User: The target is a DUF3846 domain-containing protein from Cytophagales: MRLIKIDPNTQTIEYVESTGKLNSLRELIECRMIDVCARQDNGDSLTVDDEALFLEPQPFAFRFGNYGQPVHGIALLTGTDEEGRTAEPTMTLEEAQQCVEWMGNVYTSPSFTVVPLYDRVLMPGIYPN

The starting binder is an antibody Fv: VH: QVQLQESGPGLVKPSQTLSLTCSFSGFSLSDDDYEIGWIRQPSGKGLEWLAHIREYDAKYYNPSLKSRLTISKDTSKNQVSLKITSVTAADTAVYFCARREILQDVIWSWGQGTLVTVSS VL: DIQMTQSTSSLSASVGDRVTITCRASYQFSDYVNWYQQKPGKAVKLLIYWIKRLQSGVPSRFSGSGSGTDYTLTISSLQQEDFATYFCQQYYLRRWTFGQGTKLEIK

In silico complex, binder last:
């Protein structure tokens, strides 16, 4: 199935192929433990590294739409089928690009207090419009 | 088809260790798309998550109880166990095991619960 | 601190009433809120998952709604069998977080 990969380290958003199974999702996110967050009304959501906030250093982050918390690390935008299983997202690549705001190198506490880390925060011309 | 069943001692004396076992049918602990957790409910009170275990033997504990809890799995017996050390009357509750589907983010299946009373 | 708050611990109602139970998350960290029903002496039963989807076998008088930090379970015309305790739940930062429960009692 075709998913959308959001990589805050390279500031890229692109289609990728996956089986939709846990092992394929882990390999694409480059993590050991996955979870799901930022669910949208259309059934789309982000599959993320469940351990990202506890890494040192935390990976780079982005904001996604109206989800009120930073997302750290590589994420996959996935859809949901009639039976609740992982499916292709309903968002297009262009719609996903409009939802993403790159945050660069920030620290997010487990209580979701966000702190900028100046040595990595500003890279001119990389942030999406 | 998926069923979980708790087994416990019924009665435990204060200061002892409470040991609980969750046995499964309809799935294998070698599968990795779910996690198994323990939840308790004191009489007339709410549900309190205690611990859960997932793939790669990753274990997570309620921070308020973490020093007293040990969760483990035995894949060959299709069982997950919880130990609570140094029990007091406050640990008297019905204890449930449950299965959370990771990708669906739902606690889909619950055991029937087992009552544990801490009394001298 | 990580909490889901059901501000009403007990609610009295009559058969046929419309009942709304509320749940507030301390953070908007997941859009999935699940609702469970517990009757005395019975196993906990999933009612609603992903905010608004009914579990198989759940009557259509049950509905869920909400967004952000505020979520509701609604029973449109209360039946005798609906008197129970209702819990909201989310998964957050490696924790299974439950609301305190709302006990629905016969008026």
């Amino acid at each position: 199935m075709r998913l959308i990969k959001i990589d805050p380290n390279t500031q890229t958003i692109e289609y990728v192929e996956s089986t939709g199974k846990l092992n394929s999702l882990r390999e694409l996110i480059e993590c050991r433990m996955i979870d799901v967050c930022a669910r949208q009304d259309n059934g789309d959501s982000l599959t993320v590294d469940d351990e990202a906030l506890f890494l040192e250093p935390q990976p780079f982050a982005f904001r996604f739409g109206n989800y009120g918390q930073p997302v750290h690390g590589i994420a996959l935008l996935t859809g949901t089928d009639e039976e609740g299983r992982t499916a292709e997202p309903t968002m297009t690549l262009e719609e996903a690009q409009q939802c993403v705001e790159w945050m660069g190198n920030v620290y997010t506490s487990p209580s979701f207090t966000v702190v900028p880390l100046y040595d990595r925060v500003l890279m001119p011309g990389i942030y999406p419009n | 088809q998926v069923q979980l069943q708790e087994s416990g001692p019924g009665l435990v004396k204060p200061s002892q260790t409470l040991s609980l076992t969750c046995s499964f049918s309809g799935f294998s602990l070698s599968d990795d798309d779910y996690e198994i957790g323990w939840i308790r409910q004191p009489s007339g009170k709410g549900l309190e998550w205690l611990a859960h275990i997932r793939e790669y033997d990753a274990k997570y504990y309620n921070p308020s109880l973490k020093s007293r809890l040990t969760i483990s799995k035995d894949t060959s017996k299709n069982q997950v166990s919880l130990k609570i050390t140094s029990v007091t009357a406050a640990d008297t509750a019905v204890y449930f095991c449950a299965r959370r589907e990771i990708l669906q983010d739902v606690i889909w299946s619950w055991g029937q619960g087992t009552l544990v009373t801490v009394s001298s | 601190d990580i909490q889901m708050t059901q501000s009403t611990s007990s609610l009295s109602a009559s058969v046929g009433d419309r009942v709304t139970i509320t749940c507030r998350a301390s953070y908007q960290f997941s859009d999935y809120v699940n609702w469970y029903q517990q009757k005395p002496g019975k196993a906990v039963k999933l009612l609603i998952y992903w905010i608004k989807r009914l579990q198989s076998g759940v009557p259509s008088r049950f509905s869920g709604s909400g967004s952000g930090t505020d979520y509701t379970l609604t029973i449109s015309s209360l039946q005798q069998e609906d008197f129970a305790t209702y819990f909201c739940q989310q998964y957050y930062l490696r924790r299974w977080t439950f609301g305190q429960g709302t006990k629905l009692e016969i008026k």

Where do they meet?

Reply: The heavy chain (HC) covers a target helix bearing Leu22, Leu25 and Arg26, plus the stretch from Arg32 to Asp35. The light chain (LC) reaches target Arg39, Thr80 and Phe112. Numbering is sequential along each chain, and residues without HC or LC are the target's. All structures and substitution effects are inferred from computed predictions, not measured.

User: The first round is HC p.Asp32Thr + LC p.Phe29Trp. The aspartate forms a salt bridge with Arg26, and the phenylalanine rests on Phe112. Which binds more tightly, the variant or the start?

Reply: The start is predicted to, so it remains the running best. The variant cannot be placed reliably, and neither substitution can be blamed alone.

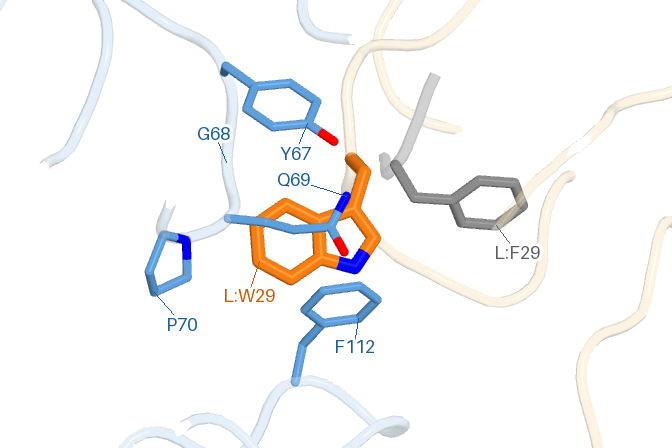
LC p.Phe29Trp is overlaid on the earlier pose near Tyr67, Pro70 and Phe112, with the old side chain gray, the new orange and target residues blue. Dashes in these pictures mark polar contacts in a single prediction; the description keeps to bonds found in a majority of the models.

User: LC p.Tyr32Asp replaces a ring lying against Arg39. Is it an improvement?

Reply: Yes, a large predicted improvement, and it becomes the running best. Aspartate keeps the contact and adds a salt bridge to Arg39. That charge pairing probably outweighs the lost contact between LC Leu93 and Phe112.

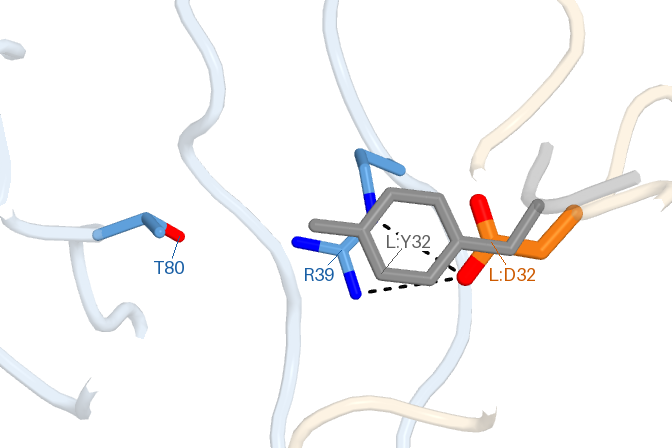
LC p.Tyr32Asp is shown with Arg39 and Thr80.

User: LC p.Asp32Asn changes that same Arg39 partner. How would you describe its impact?

Reply: Negative, most likely, so aspartate stays. Asparagine still touches Arg39 but is neutral. HC Asp105 and LC Asp31 form salt bridges to the arginine instead, which suggests that the charge's location matters.

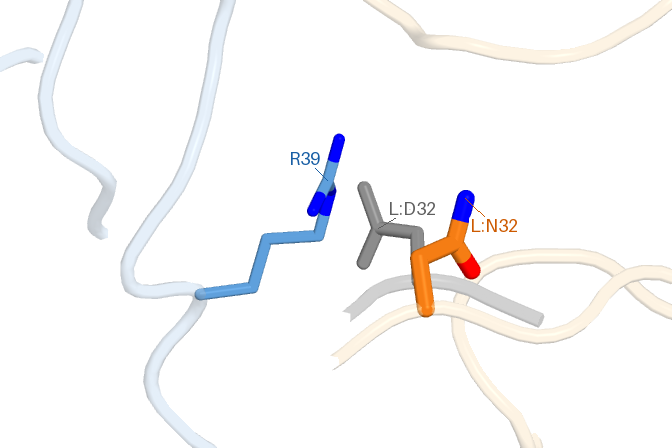
LC p.Asp32Asn is shown with Arg39.

User: HC Asp33 only grazes Leu22. Could HC p.Asp33Val cost the binder some grip?

Reply: No, the modelled grip tightens, and valine is carried forward. It nestles against Leu22 and Ile34, a hydrophobic patch that probably suits it better than a carboxylate. The pose shifts: HC Asp31 gains a backbone hydrogen bond with Leu22, and HC Asp32 trades Arg26 for Lys21.

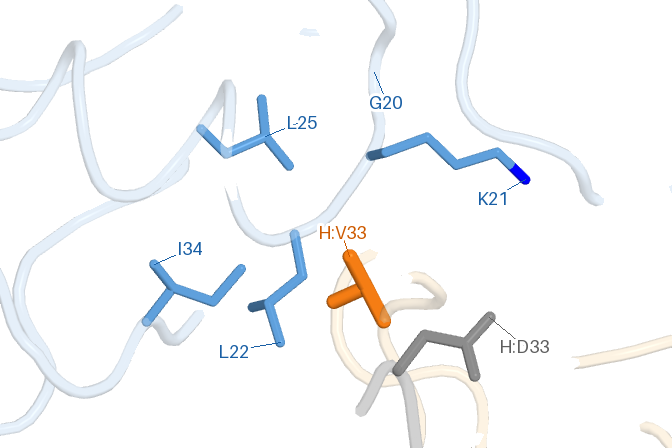
HC p.Asp33Val is shown with Lys21, Leu22, Leu25 and Ile34.

User: In HC p.Ser30Asp + HC p.Arg54Asn, the serine brushes Leu22, while the arginine lies on Met33 and hydrogen-bonds to the Ile34 backbone. Would you expect the pair to help?

Reply: No, it should hinder engagement greatly, and it is dropped. Neither new residue keeps a steady contact, and HC Val33 leaves Ile34. Asparagine may be too short to replace arginine, though this round cannot separate the substitutions.

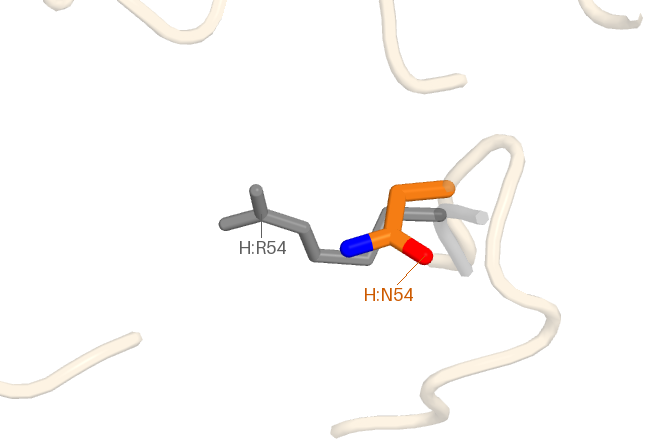
HC p.Arg54Asn is shown with the old binder overlaid on the new pose and no target residue close enough to draw.

User: LC p.Ile51Val alters a residue with no stable target contact. Which binds more tightly, this variant or the running best?

Reply: Neither; they look equivalent in the predictions, so isoleucine stays. The pose shifts, but valine also sits clear of the target, so the missing methyl group probably matters little.

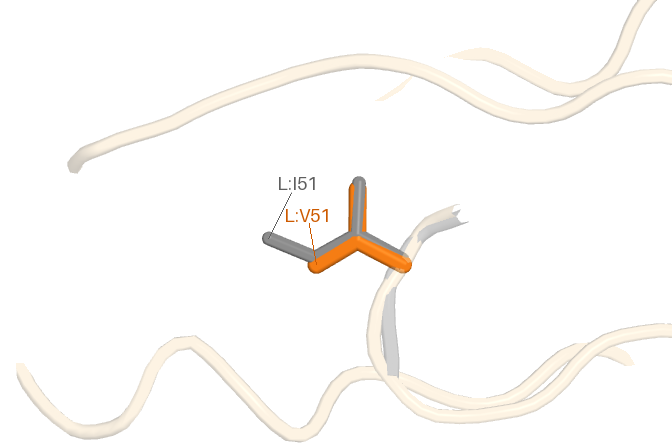
LC p.Ile51Val is shown with the old binder overlaid on the new pose, too far from any target residue to draw one.

User: HC Gln104 hydrogen-bonds to Thr80 and Thr86, contacts Thr80 and Gly84, and bonds to Arg39 through its backbone. Is HC p.Gln104Ile an improvement?

Reply: No, it is a large predicted step backward. Isoleucine keeps the backbone bond and the Gly84 contact, but its side chain cannot hydrogen-bond to the threonines, which likely explains the loss. Glutamine stays.

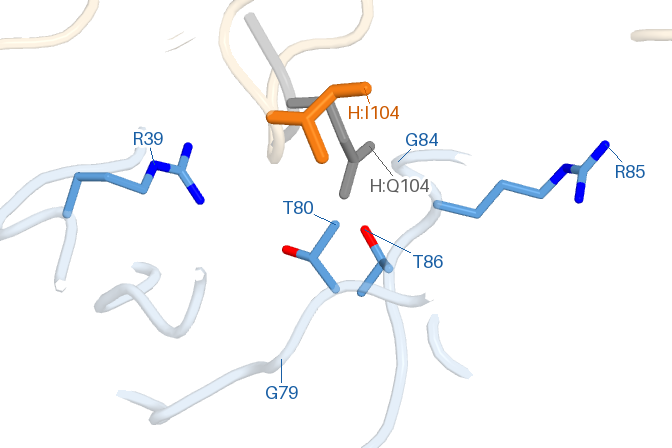
HC p.Gln104Ile is shown with Arg39, Thr80, Gly84 and Thr86.

User: LC Tyr27 just skims Phe112. What impact does LC p.Tyr27Gln have?

Reply: Negligible, most likely, and the running best stands. The pose shifts and glutamine finds no lasting partner, so the ring's glancing contact seems to contribute little.

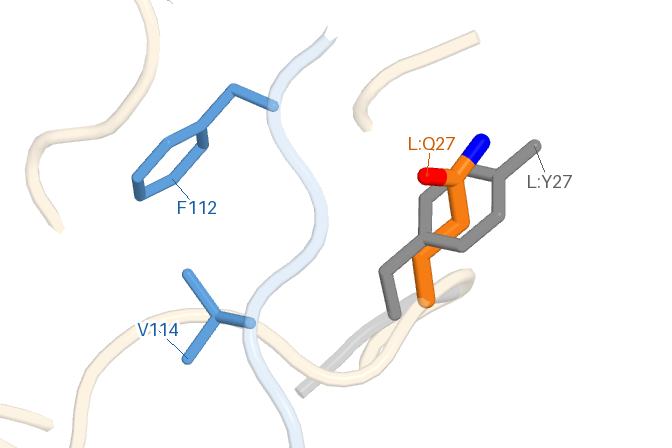
LC p.Tyr27Gln is shown with Phe112 and Val114.

User: HC p.Arg54Leu replaces only the arginine holding Met33 and the Ile34 backbone. Could that cost some grip?

Reply: Yes, the predicted grip loosens sharply, so arginine stays. No dependable pose emerges to explain it, although leucine lacks arginine's reach and side-chain hydrogen-bond donors.

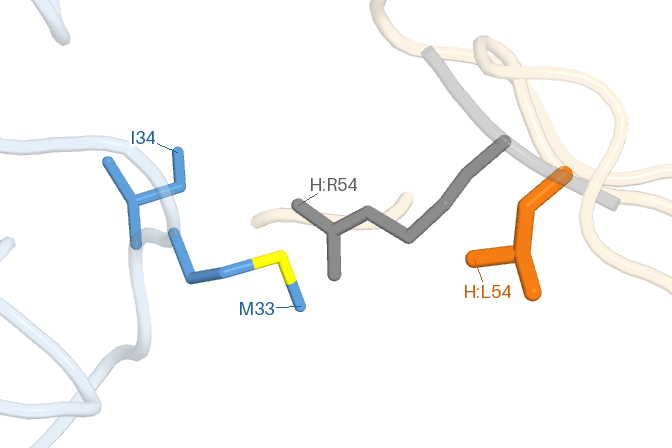
HC p.Arg54Leu is shown with Met33 and Ile34.

User: HC p.Gln104Tyr + LC p.Arg53Lys replaces the glutamine bonded to Thr80 and Thr86, and an arginine lightly touching Asp41, Asn42 and Gly43. Should that help?

Reply: No, it is expected to hinder engagement severely, and neither is kept. Tyrosine touches Gly84 and bonds to the Glu83 and Gly84 backbones, while lysine has no steady partner. New salt bridges elsewhere apparently fail to compensate. Losing the threonine bonds fits the isoleucine result, but lysine's share is unknown.

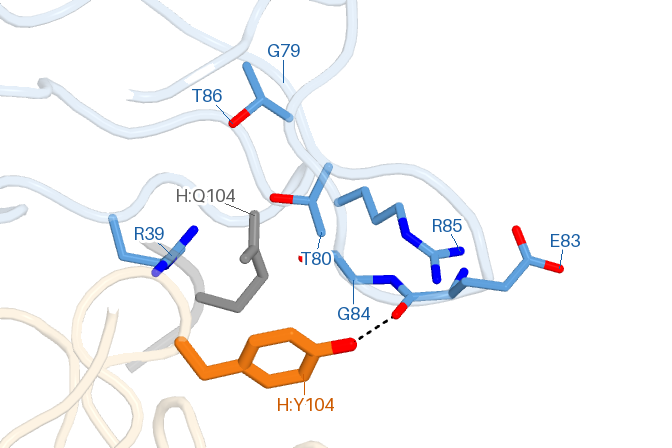
HC p.Gln104Tyr is shown with Thr80, Glu83, Gly84 and Thr86.

User: HC Ile102 sits at the edge of contact with Ile34, Asp35 and Val36. Compare HC p.Ile102Phe with the running best: which binds more tightly?

Reply: The running best does, by a wide predicted margin. Phenylalanine presses against Ile34 and Asp35, but HC Leu103 and HC Gln104 both lose Thr86. The larger ring probably pushes its neighbours out of place.

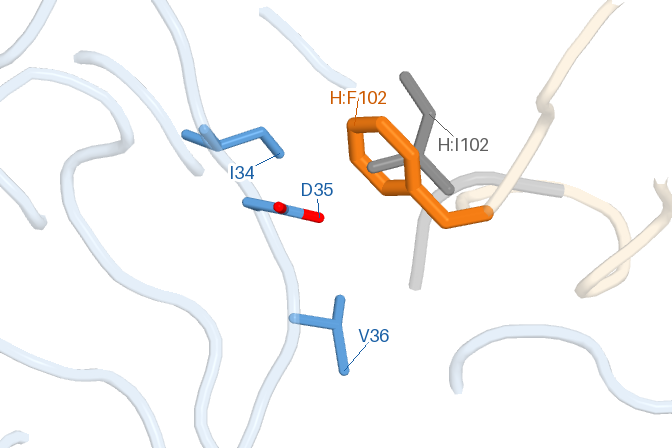
HC p.Ile102Phe is shown with Ile34, Asp35 and Val36.

User: LC p.Asp32Glu lengthens the side chain paired with Arg39. Is that an improvement?

Reply: No, it is a computed step backward, so aspartate stays. Glutamate retains both the packing and the salt bridge, so the contacts do not explain the difference.

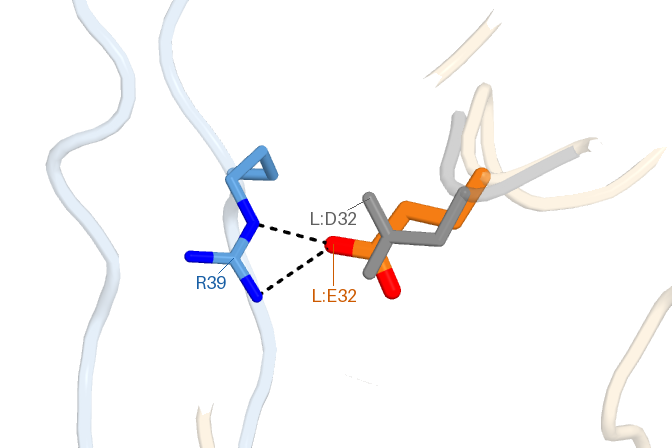
LC p.Asp32Glu is shown with Arg39.

User: In HC p.Tyr56Asn + LC p.Arg94Asn, the tyrosine lies against Arg26 and Arg32 and hydrogen-bonds to Arg26, while the arginine pairs with Asp50. How would you describe the impact?

Reply: Strongly negative, most likely, and the pair is dropped. Neither asparagine holds the target, and the binder adopts a different pose. Lost packing, lost charge pairing or both could be responsible.

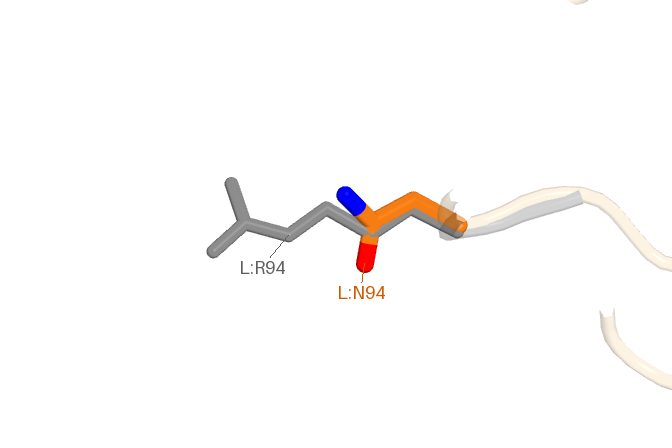
LC p.Arg94Asn is shown with the old binder overlaid on the new pose and no target residue within drawing range.

User: HC Trp108 leans on Glu83 and Gly84. Could HC p.Trp108Gly cost some grip?

Reply: Yes, the modelled grip loosens greatly, so tryptophan stays. Glycine makes no steady contact, HC Leu103 and HC Gln104 lose their backbone bonds to Arg39, and the glutamine's bond to Thr80 goes too. The ring may brace this whole binder loop.

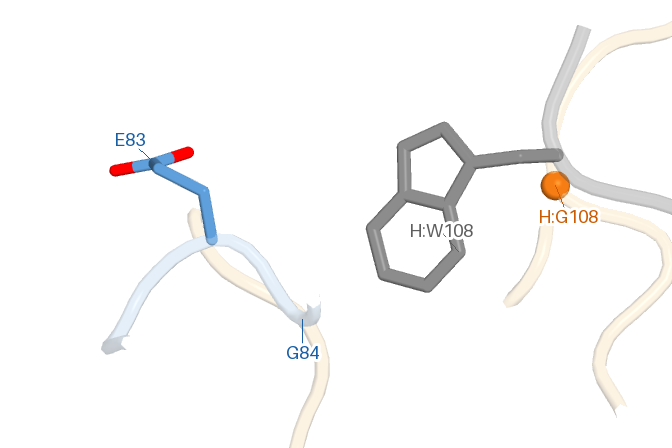
HC p.Trp108Gly is shown with Glu83 and Gly84.

User: In HC p.Leu103Ala + HC p.Gln104Arg, the leucine contacts Thr47 and Thr86, the glutamine bonds to Thr80 and Thr86, and both backbones bond to Arg39. Would you expect this to help?

Reply: No, it should hinder engagement badly, and the running best stands. Alanine scarcely reaches the target, while arginine bonds to the Glu82 backbone instead. Losing the threonine contacts is a plausible cause, but the cost cannot be divided between the substitutions.

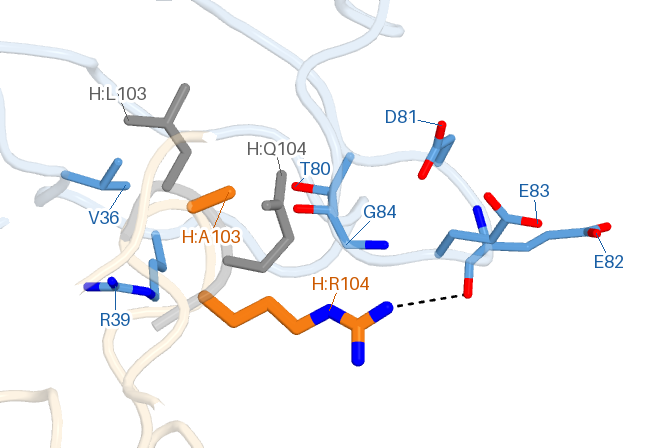
HC p.Leu103Ala + HC p.Gln104Arg is shown with Val36, Arg39, Thr80, Glu82 and Gly84.

User: HC p.Tyr34Ile + HC p.Tyr56Ile replaces two tyrosines, the first without a steady contact and the second on Arg26 and Arg32. Which binds more tightly, the variant or the running best?

Reply: The variant is predicted to, and it becomes the running best. HC Ile56 settles against Arg32 and Met33, and HC Tyr60 joins it on Met33, although HC Gln104 loses its backbone bond to Arg39. Better hydrophobic cover of the methionine may explain the gain. HC Ile34 has no steady contact but could act indirectly, so neither earns sole credit.

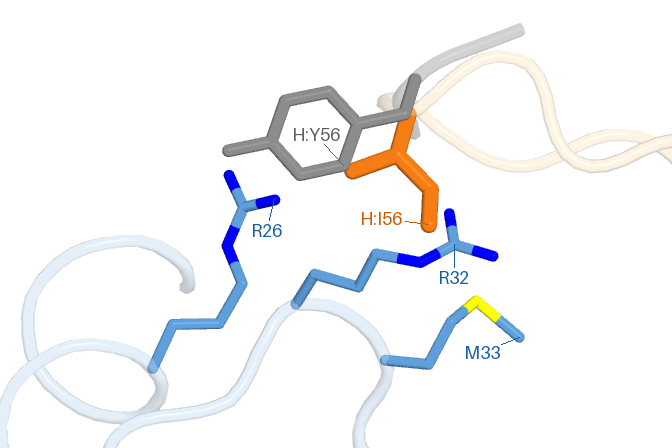
HC p.Tyr56Ile is shown with Arg26, Arg32 and Met33.

User: Which design ranks best overall?

Reply: The one carrying HC p.Asp33Val + HC p.Tyr34Ile + HC p.Tyr56Ile + LC p.Tyr32Asp. It ranks far above the start, with a confidently predicted interface: VH: QVQLQESGPGLVKPSQTLSLTCSFSGFSLSDDVIEIGWIRQPSGKGLEWLAHIREIDAKYYNPSLKSRLTISKDTSKNQVSLKITSVTAADTAVYFCARREILQDVIWSWGQGTLVTVSS VL: DIQMTQSTSSLSASVGDRVTITCRASYQFSDDVNWYQQKPGKAVKLLIYWIKRLQSGVPSRFSGSGSGTDYTLTISSLQQEDFATYFCQQYYLRRWTFGQGTKLEIK

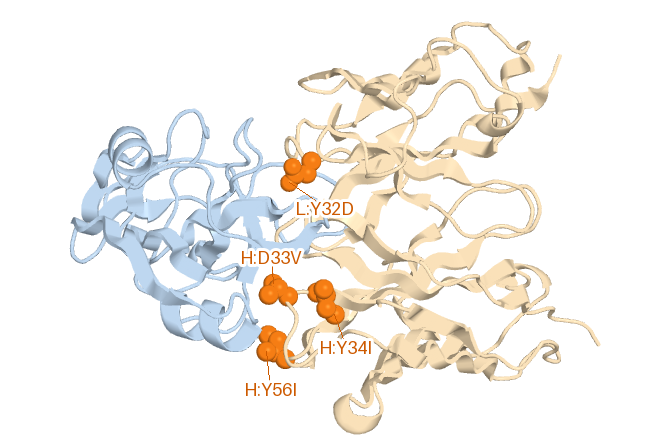
The final complex shows the target in pale blue, the binder in pale orange and the side chains that differ from the start as orange spheres.

User: What does this target want from a binder?

Reply: The predictions favor a short acidic side chain at LC 32 facing Arg39, where aspartate outranks tyrosine, asparagine and glutamate. They favor a small hydrophobic residue at HC 33 against Leu22, Leu25 and Ile34. Around Met33, they favor the long, hydrogen-bonding HC Arg54, with isoleucine at HC 56 supported only alongside isoleucine at HC 34.

They also favor the amide of HC Gln104 for Thr80 and Thr86, and the broad ring of HC Trp108 against Glu83 and Gly84. HC Leu103 on Thr47 and Thr86, and LC Arg94 opposite Asp50, look worth keeping, though that evidence comes from paired substitutions. LC 27 and LC 51 tolerate the changes tried. The predictions argue against an aromatic ring at HC 102, against stripping the side chain from HC 108, and against trading the hydrogen bonds of HC 54 or HC 104 for hydrophobic bulk.